The target is the cobalamin biosynthesis protein CbiX from Ramlibacter, possibly a single domain of it.

Target sequence: MTRPAVILFGHGSRDPAWREPMDALALRISELSPDTAVICAFLELQAPDFAAAMTELARGGADRVTVLPMFLGVGKHARKDLPRLVEAARVAHPGVSVHLLPSVGERADVLDLLANAVLQADP

Starting nanobody, numbered sequentially: QVQLVESGGGSVQAGGSLRLSCAASGVTDGILYMGWFRQAPGKQREFVAAIYVPGGTTYYADSVKGRFTITRDNAKNTMYLQMDSLKPEDTAVYYCNAFATLPSGRLKNYWGQGTQVTVSS

Modelled complex:
């Protein structure tokens, strides 16, 4: 029996409004799947960080965690730091399967949606 | 935990106004969205209006744009829905909603008990 959870992972910002796109996505996931736990986690500047989010989800009984990096562009620290954090979480929580998805900016389906939105925009 | 208490519902003639209030209490510093949904008999609950609390951005369903105004008093953790130019179609139970992050990081929806709004022709 699977107990799924999601981490939406972003860079973080000192601007409290910066995270709204992540919160909006979390809300939509919660509506589509009320039994799926969702945490927004941040690389820096905001809590929780990735390790804290993984600890909370494991404590709550999640056995599968899907991680979606919320990046359009990917800097060196994000490219190196997130895979390192995921591997550390796998070691710390061996009963939890952690699946790291491509970031939003790398997904062909997202790029197709954005391209169509721009080309079909109606004022 | 977040508790939501609505007030301000009632009966009014078409063209009139009402103001709904929603007071939030408990662990409120994690609230991300506050808003209003409504449900008429035999219909699905529908979105009315919301505020994204950290940024202050407001959102409205097309059916209420220009007639309803959502505001929030940050000091009191109270949200208001000013409903002007009311129509019989606005008759429904109105529910306050909050989407919040718990101290643990988990995200949760909270709902009030609802307040009846009745608009007669």
């Amino acid at each position: 029996m699977t107990r799924p959870a999601v981490i939406l992972f972003g860079h973080g910002s000192r601007d409290p409004a910066w995270r709204e796109p992540m919160d909006a996505l979390a809300l939509r996931i919660s509506e589509l799947s009320p039994d799926t736990a969702v945490i927004c986690a941040f690389l820096e500047l905001q809590a929780p960080d990735f390790a804290a989010a993984m600890t909370e989800l494991a404590r709550g009984g999640a056995d599968r965690v899907t991680v979606l990096p919320m990046f359009l562009g990917v800097g060196k620290h994000a490219r190196k730091d997130l895979p390192r954090l995921v591997e550390a979480a796998r070691v710390a929580h061996p009963g939890v399967s952690v699946h790291l998805l491509p970031s939003v900016g790398e997904r062909a389906d997202v790029l197709d949606l954005l391209a169509n939105a721009v080309l079909q925009a109606d004022p | 935990q977040v508790q939501l208490v609505e007030s301000g519902g009632g009966s009014v003639q078409a063209g009139g106004s009402l103001r709904l209030s929603c007071a939030a209490s408990g662990v409120t510093d994690g609230i991300l969205y506050m808003g209003w949904f409504r449900q008429a008999p035999g219909k699905q609950r529908e979105f009315v209006a919301a505020i994204y609390v950290p940024g202050g951005t407001t959102y409205y369903a097309d059916s209420v744009k220009g007639r309803f105004t959502i505001t929030r008093d940050n000091a009191k953790n109270t949200m208001y829905l000013q409903m002007d130019s009311l129509k019989p179609e606005d008759t429904a139970v109105y529910y306050c909603n909050a989407f919040a992050t718990l101290p643990s990081g988990r995200l949760k929806n909270y709902w009030g008990q609802g307040t009846q709004v009745t608009v007669s022709s």

The structures and binding effects described here were all predicted by computation, not measured.

The first variant carried T101E in the nanobody's CDR3, where Thr101 had no steady contact with the target. It was a better predicted binder and became the working design. Glu101 formed a salt bridge with target Arg19, so the gain probably came from giving an idle position a complementary charge.

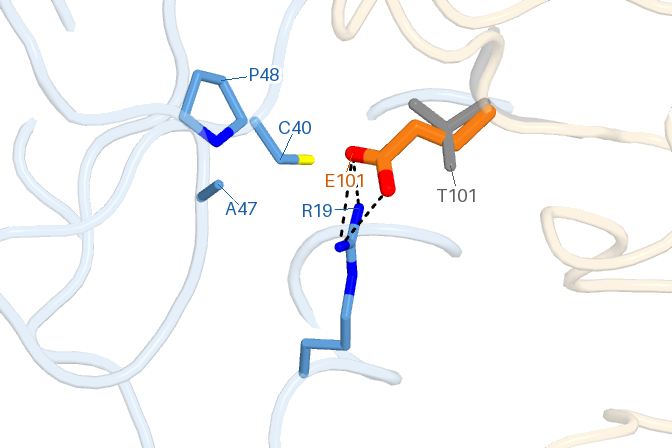
T101E is shown with target Arg19, Cys40, Ala47 and Pro48, with the old side chain gray, the new one orange and target residues blue. Here and below, any dashes link polar atoms that lie close in one sampled model; some don't hold up in repeat predictions, and the text doesn't count them.

Next came L32K, F99I and R106N together. Leu32 in CDR1 had rested against target Asp23. In CDR3, Phe99 had packed on target Ala26 and Leu27, while Arg106 lay on target Ile39 and formed a salt bridge with Glu56. The variant scored far below the working design. It could not be placed reliably on the target, and no single mutation could be blamed.

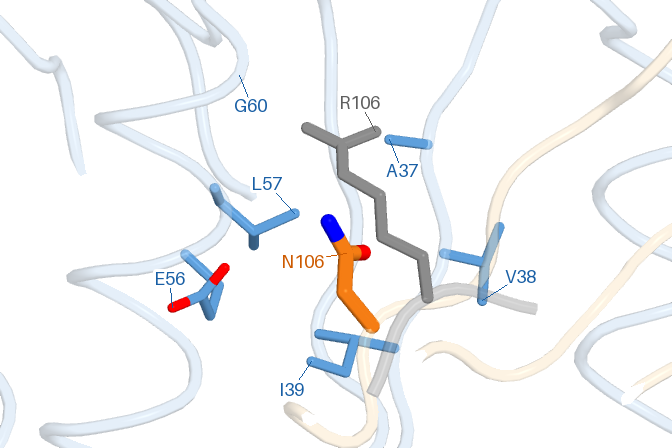
R106N is shown with target Ala37, Val38, Ile39, Glu56 and Leu57.

Another variant combined L32M, at the contact with target Asp23, with G105R and N109D in CDR3. Gly105 had only grazed target Val38, Ile39, Cys40 and Pro48, and Asn109 had brushed target Leu27 and Ser30. This set was expected to reduce affinity greatly, and its binding geometry was uncertain. Two new charges beside largely nonpolar surfaces may have been costly, though neither was tested alone.

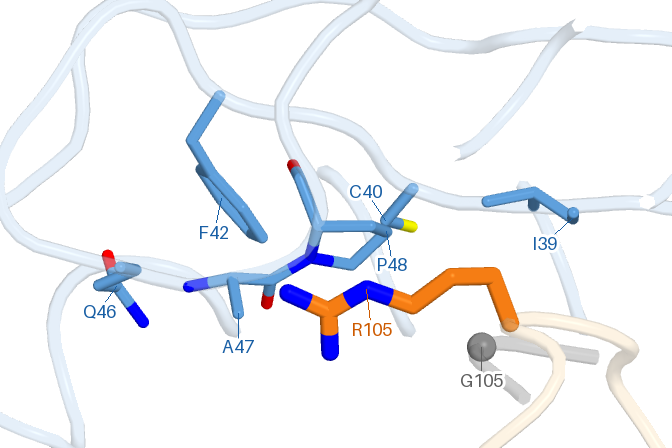
G105R, laid onto the earlier design's pose, is shown with target Ile39, Cys40, Ala47 and Pro48.

Y33G, Y59M and F99N replaced three aromatic residues. Tyr33 in CDR1 had hydrogen-bonded to target Glu20 and packed on Glu20, Asp23, Ala24 and Leu27. Tyr59 in CDR2 had also bonded to target Glu20, and Phe99 had covered target Ala26 and Leu27. The result was a far poorer predicted binder, with no dependable model of the complex. Removing the rings and both hydroxyls at once plausibly left too little to grip the target helix.

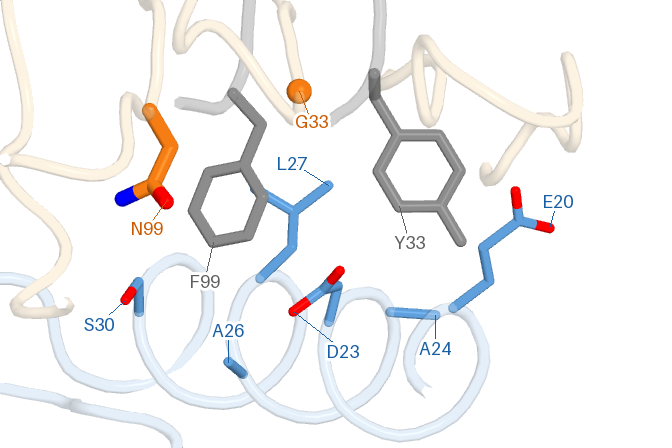
Y33G and F99N are shown with target Glu20, Asp23, Ala24, Ala26 and Leu27.

Y52H changed a CDR2 tyrosine that had packed on target Ala17, Glu20 and Asp23, hydrogen-bonding to Asp23 and the Glu20 backbone. It scored far below the working design. His52 still bonded to both acidic residues, and the nanobody's Thr57 gained a bond to target Glu20. However, position 52 no longer packed on target Ala17 or Asp23, and Tyr33 lost its packing on target Glu20. Hydrogen bonds apparently could not replace the fit of the larger ring.

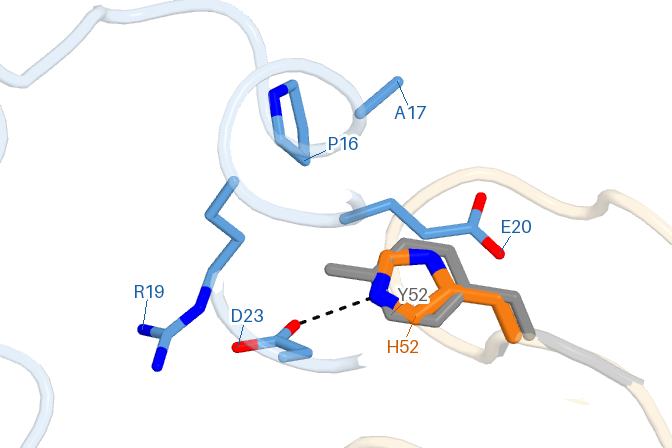
Y52H is shown with target Ala17, Glu20 and Asp23.

G105F put an aromatic ring where glycine had skimmed target residues 38 to 40 and Pro48. The mutation was expected to enhance affinity and joined T101E in the working design. Phe105 packed on target Ile39, Ala47 and Pro48, and Tyr59 gained packing on target Glu20. Meanwhile, the nanobody's Ser104 and Arg106 lost their contacts with target Glu56, including the salt bridge. Covering the nonpolar patch seemed to be worth more than that ion pair.

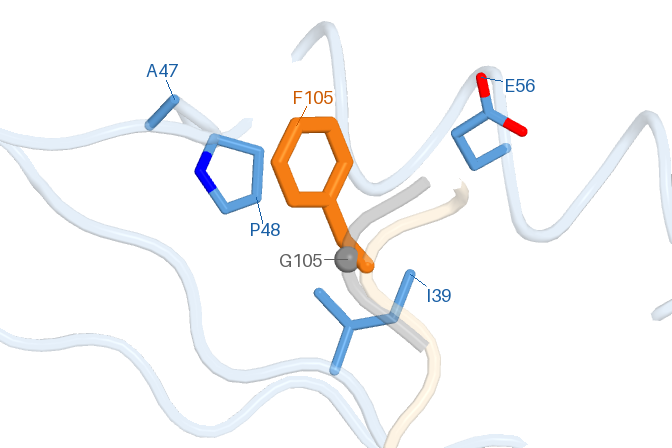
G105F is shown with target Ile39, Ala47, Pro48 and Glu56.

G55E, R106K and L107I were then introduced together. Gly55 in CDR2 had lain just within reach of target Ala17, and Arg106 now packed on target Ala37 and Ile39. Leu107 in CDR3 had rested on target Val38 and shared a backbone hydrogen bond with it. This was a much poorer predicted binder, for which no trustworthy pose emerged. Two of the mutations were conservative, casting some suspicion on Glu55, but the combination could not settle the cause.

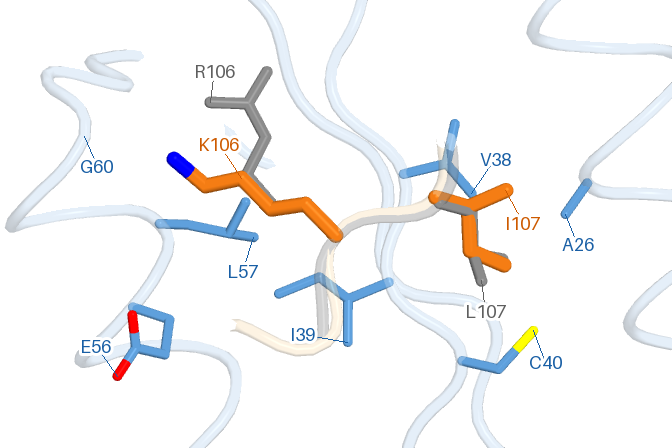
R106K and L107I are shown with target Val38, Ile39, Cys40 and Glu56.

On its own, G55D replaced the glycine near target Ala17. It was expected to reduce affinity sharply. Asp55 packed on that alanine, but the nanobody's Pro54 lost contact with target Pro16. The loop may need glycine's small size or backbone freedom, or an acid may be unwelcome near this acidic helix. Either would also fit the variant containing G55E.

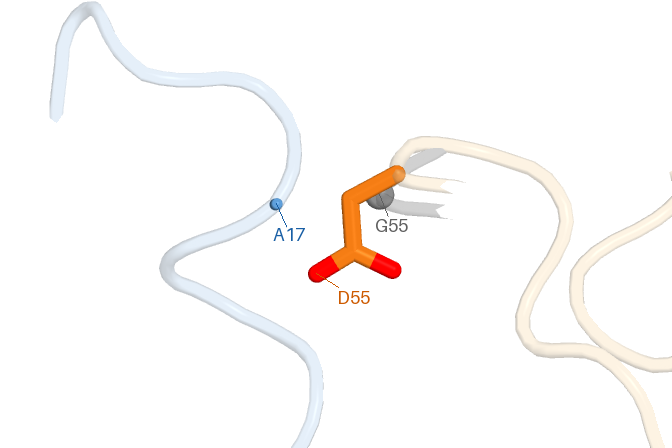
G55D is shown with target Ala17.

T57N altered a CDR2 threonine in marginal contact with target Glu20. The variant scored about level with the working design and was not kept. Asn57 added a hydrogen bond to that glutamate, perhaps gaining little more than it gave up in bonds to water.

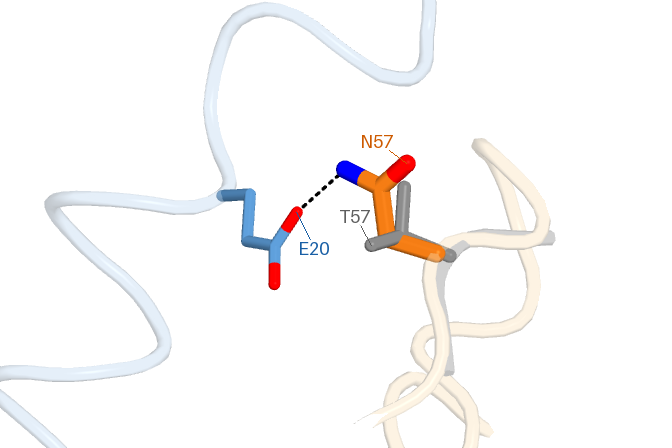
T57N is shown with target Glu20.

With R106Y, tyrosine replaced the arginine lying on target Ala37 and Ile39. Predicted affinity was essentially unchanged, so arginine stayed. Tyr106 kept both contacts, reached target Glu56 and Leu57, and hydrogen-bonded to the Glu56 backbone. The contacts alone did not explain why this brought no benefit.

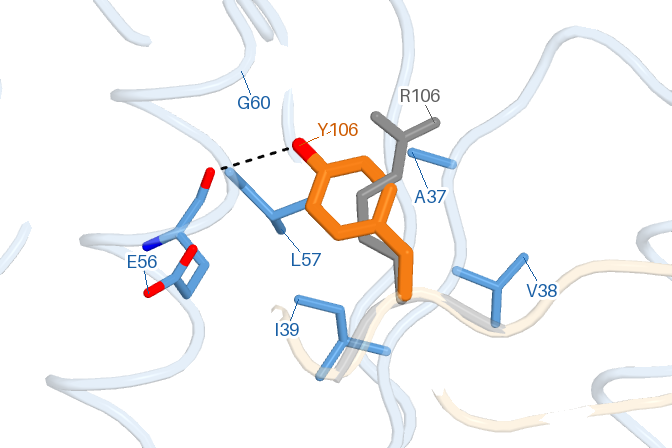
R106Y is shown with target Ala37, Ile39, Glu56 and Leu57.

The following variant joined T57V, Y59D and R106T. Thr57 had been at the fringe of target Glu20, Tyr59 had bonded to and packed on that residue, and Arg106 had covered target Ala37 and Ile39. It was a poorer predicted binder. Neither Val57 nor Asp59 held a steady contact, and Thr106 only brushed the target strand. Swapping a hydrogen-bond donor for an acid near target Glu20 was a plausible cause, though not an isolated one.

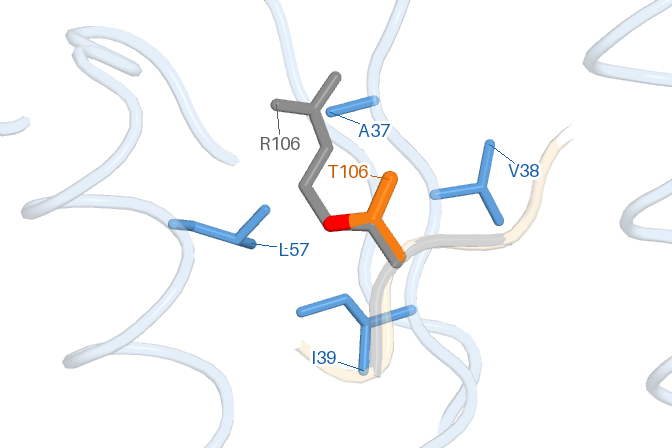
R106T is shown with target Ala37, Val38, Ile39 and Leu57.

L107V shortened the residue that packed on target Val38 and bonded to its backbone. This variant scored about the same, and the working design retained leucine. Val107 preserved both interactions, suggesting that the extra length mattered little.

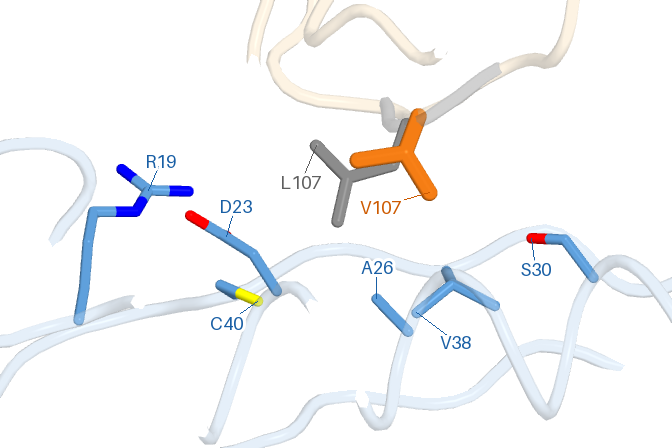
L107V is shown with target Asp23, Ala26, Val38 and Cys40.

L32I exchanged the leucine against target Asp23 for its isomer. The variant scored below the working design. Ile32 still packed on that aspartate, so the contacts offered no explanation, although branching nearer the backbone might have strained CDR1.

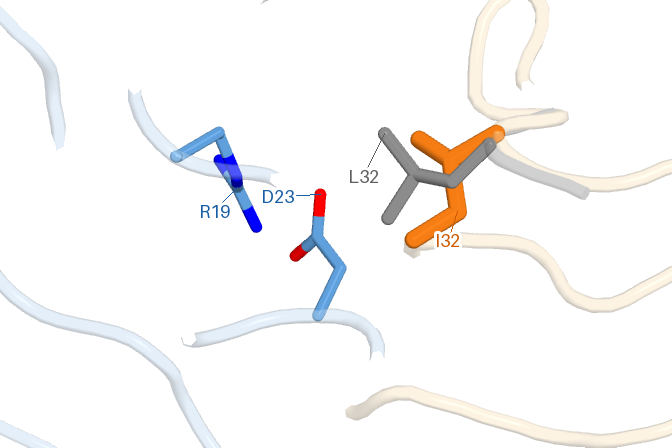
L32I is shown with target Arg19 and Asp23.

L32K returned, this time with R106I and N109L. Leu32 had touched target Asp23, Arg106 had packed on target Ala37 and Ile39, and Asn109 had made only glancing contact with target Leu27 and Ser30. Together they made a better predicted binder, and all three entered the working design. Lys32 packed on target Asp23 and Arg19, despite sharing the arginine's charge. Ile106 extended its position's contacts to target Leu57, and Leu109 settled on target Leu27. Phe99 also reached target Ser30, while Tyr59 lost its packing on target Glu20. Broader nonpolar contact may have driven the gain, but the credit could not be divided. Evidently Lys32 was tolerable here, despite its presence in an earlier low-scoring variant.

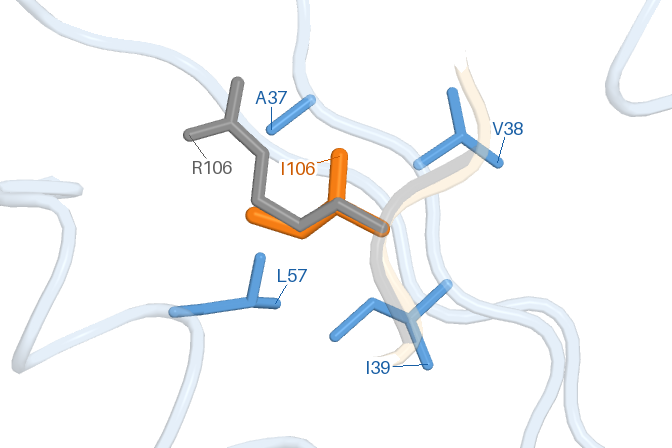
R106I is shown with target Ala37, Val38, Ile39 and Leu57.

K32L and I106R reversed two of those mutations, accompanied by P54L in CDR2. Lys32 had contacted target Arg19 and Asp23, Ile106 had covered target Ala37, Ile39 and Leu57, and Pro54 had rested on target Pro16. The combination was expected to reduce affinity. Leu32 retained only target Asp23 and Arg106 only target Ile39, while Leu54 spread over target Pro16, Ala17 and Arg19. Either the reversions or the loss of proline's rigidity could have been responsible.

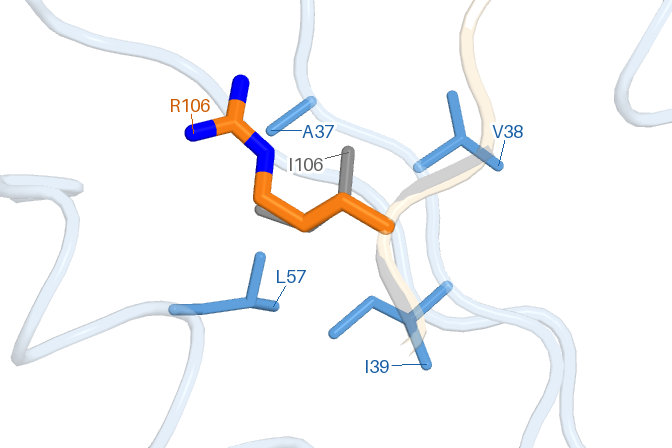
I106R is shown with target Ala37, Val38, Ile39 and Leu57.

I106T placed a smaller, more polar residue where isoleucine met target Ala37, Ile39 and Leu57. It scored roughly level with the working design, which kept isoleucine. Thr106 packed only on target Ala37. As with R106Y, the extent of contact at this position seemed to count for little.

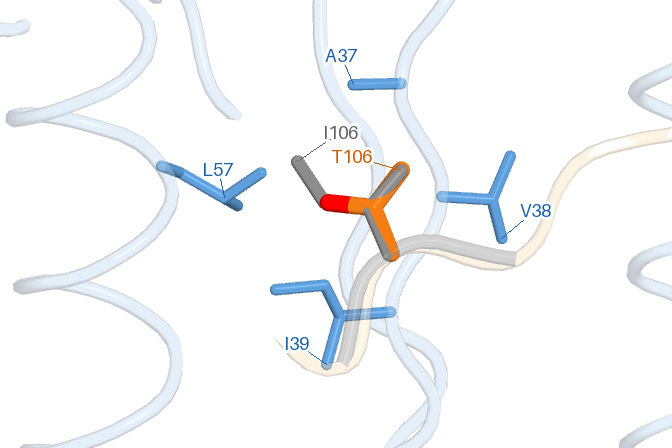
I106T is shown with target Ala37, Val38, Ile39 and Leu57.

L107Q changed a leucine whose remaining steady contact was its backbone bond to target Val38. The variant was neither a better nor a poorer predicted binder and was set aside. Gln107 maintained that bond and added one to target Asp23. Together with L107V, this suggested that the main chain mattered more here than the side chain.

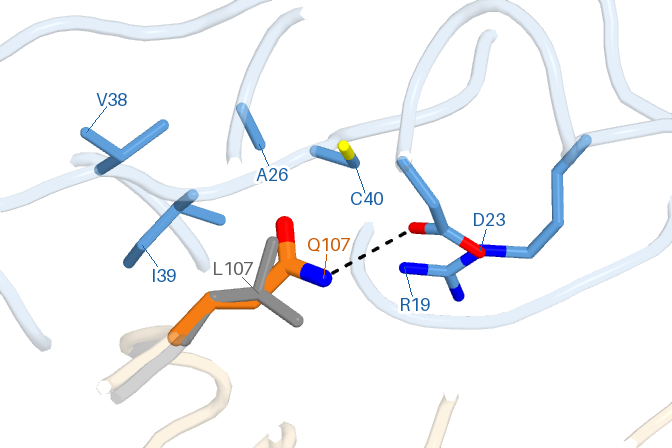
L107Q is shown with target Asp23, Ala26, Val38 and Cys40.

The best design overall carried L32K, T101E, G105F, R106I and N109L. It was a far better predicted binder than the starting nanobody, with a confidently modelled interface.

Final sequence: QVQLVESGGGSVQAGGSLRLSCAASGVTDGIKYMGWFRQAPGKQREFVAAIYVPGGTTYYADSVKGRFTITRDNAKNTMYLQMDSLKPEDTAVYYCNAFAELPSFILKLYWGQGTQVTVSS

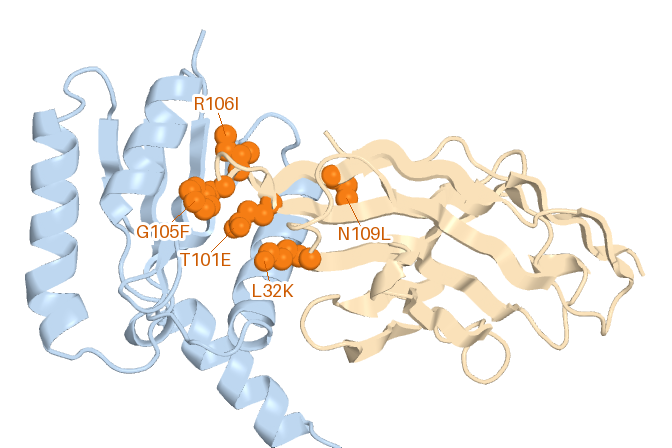
The final complex is shown with the target pale blue, the nanobody pale orange and the side chains that differ from the start as orange spheres.

Against this target, the predictions favored aromatic residues along the helix bearing Glu20, Asp23 and Leu27. The nanobody's Tyr52 had the clearest support, since even histidine was a poor substitute. Tyr33, Tyr59 and Phe99 also appeared worth keeping, though they were only changed in combinations. Two additions were supported individually: an acid at position 101 to pair with target Arg19, and a large nonpolar ring at 105 to cover target Ile39, Ala47 and Pro48. Lys32, Ile106 and Leu109 were favored as a group.

Positions 57, 106 and 107 tolerated some variety, with the backbone bond from 107 to target Val38 persisting through both single mutations there. Extra hydrogen bonds at these positions brought no predicted gain. The predictions argued against an acid in place of Gly55, isoleucine at position 32, and stripping the aromatic residues that faced the target helix.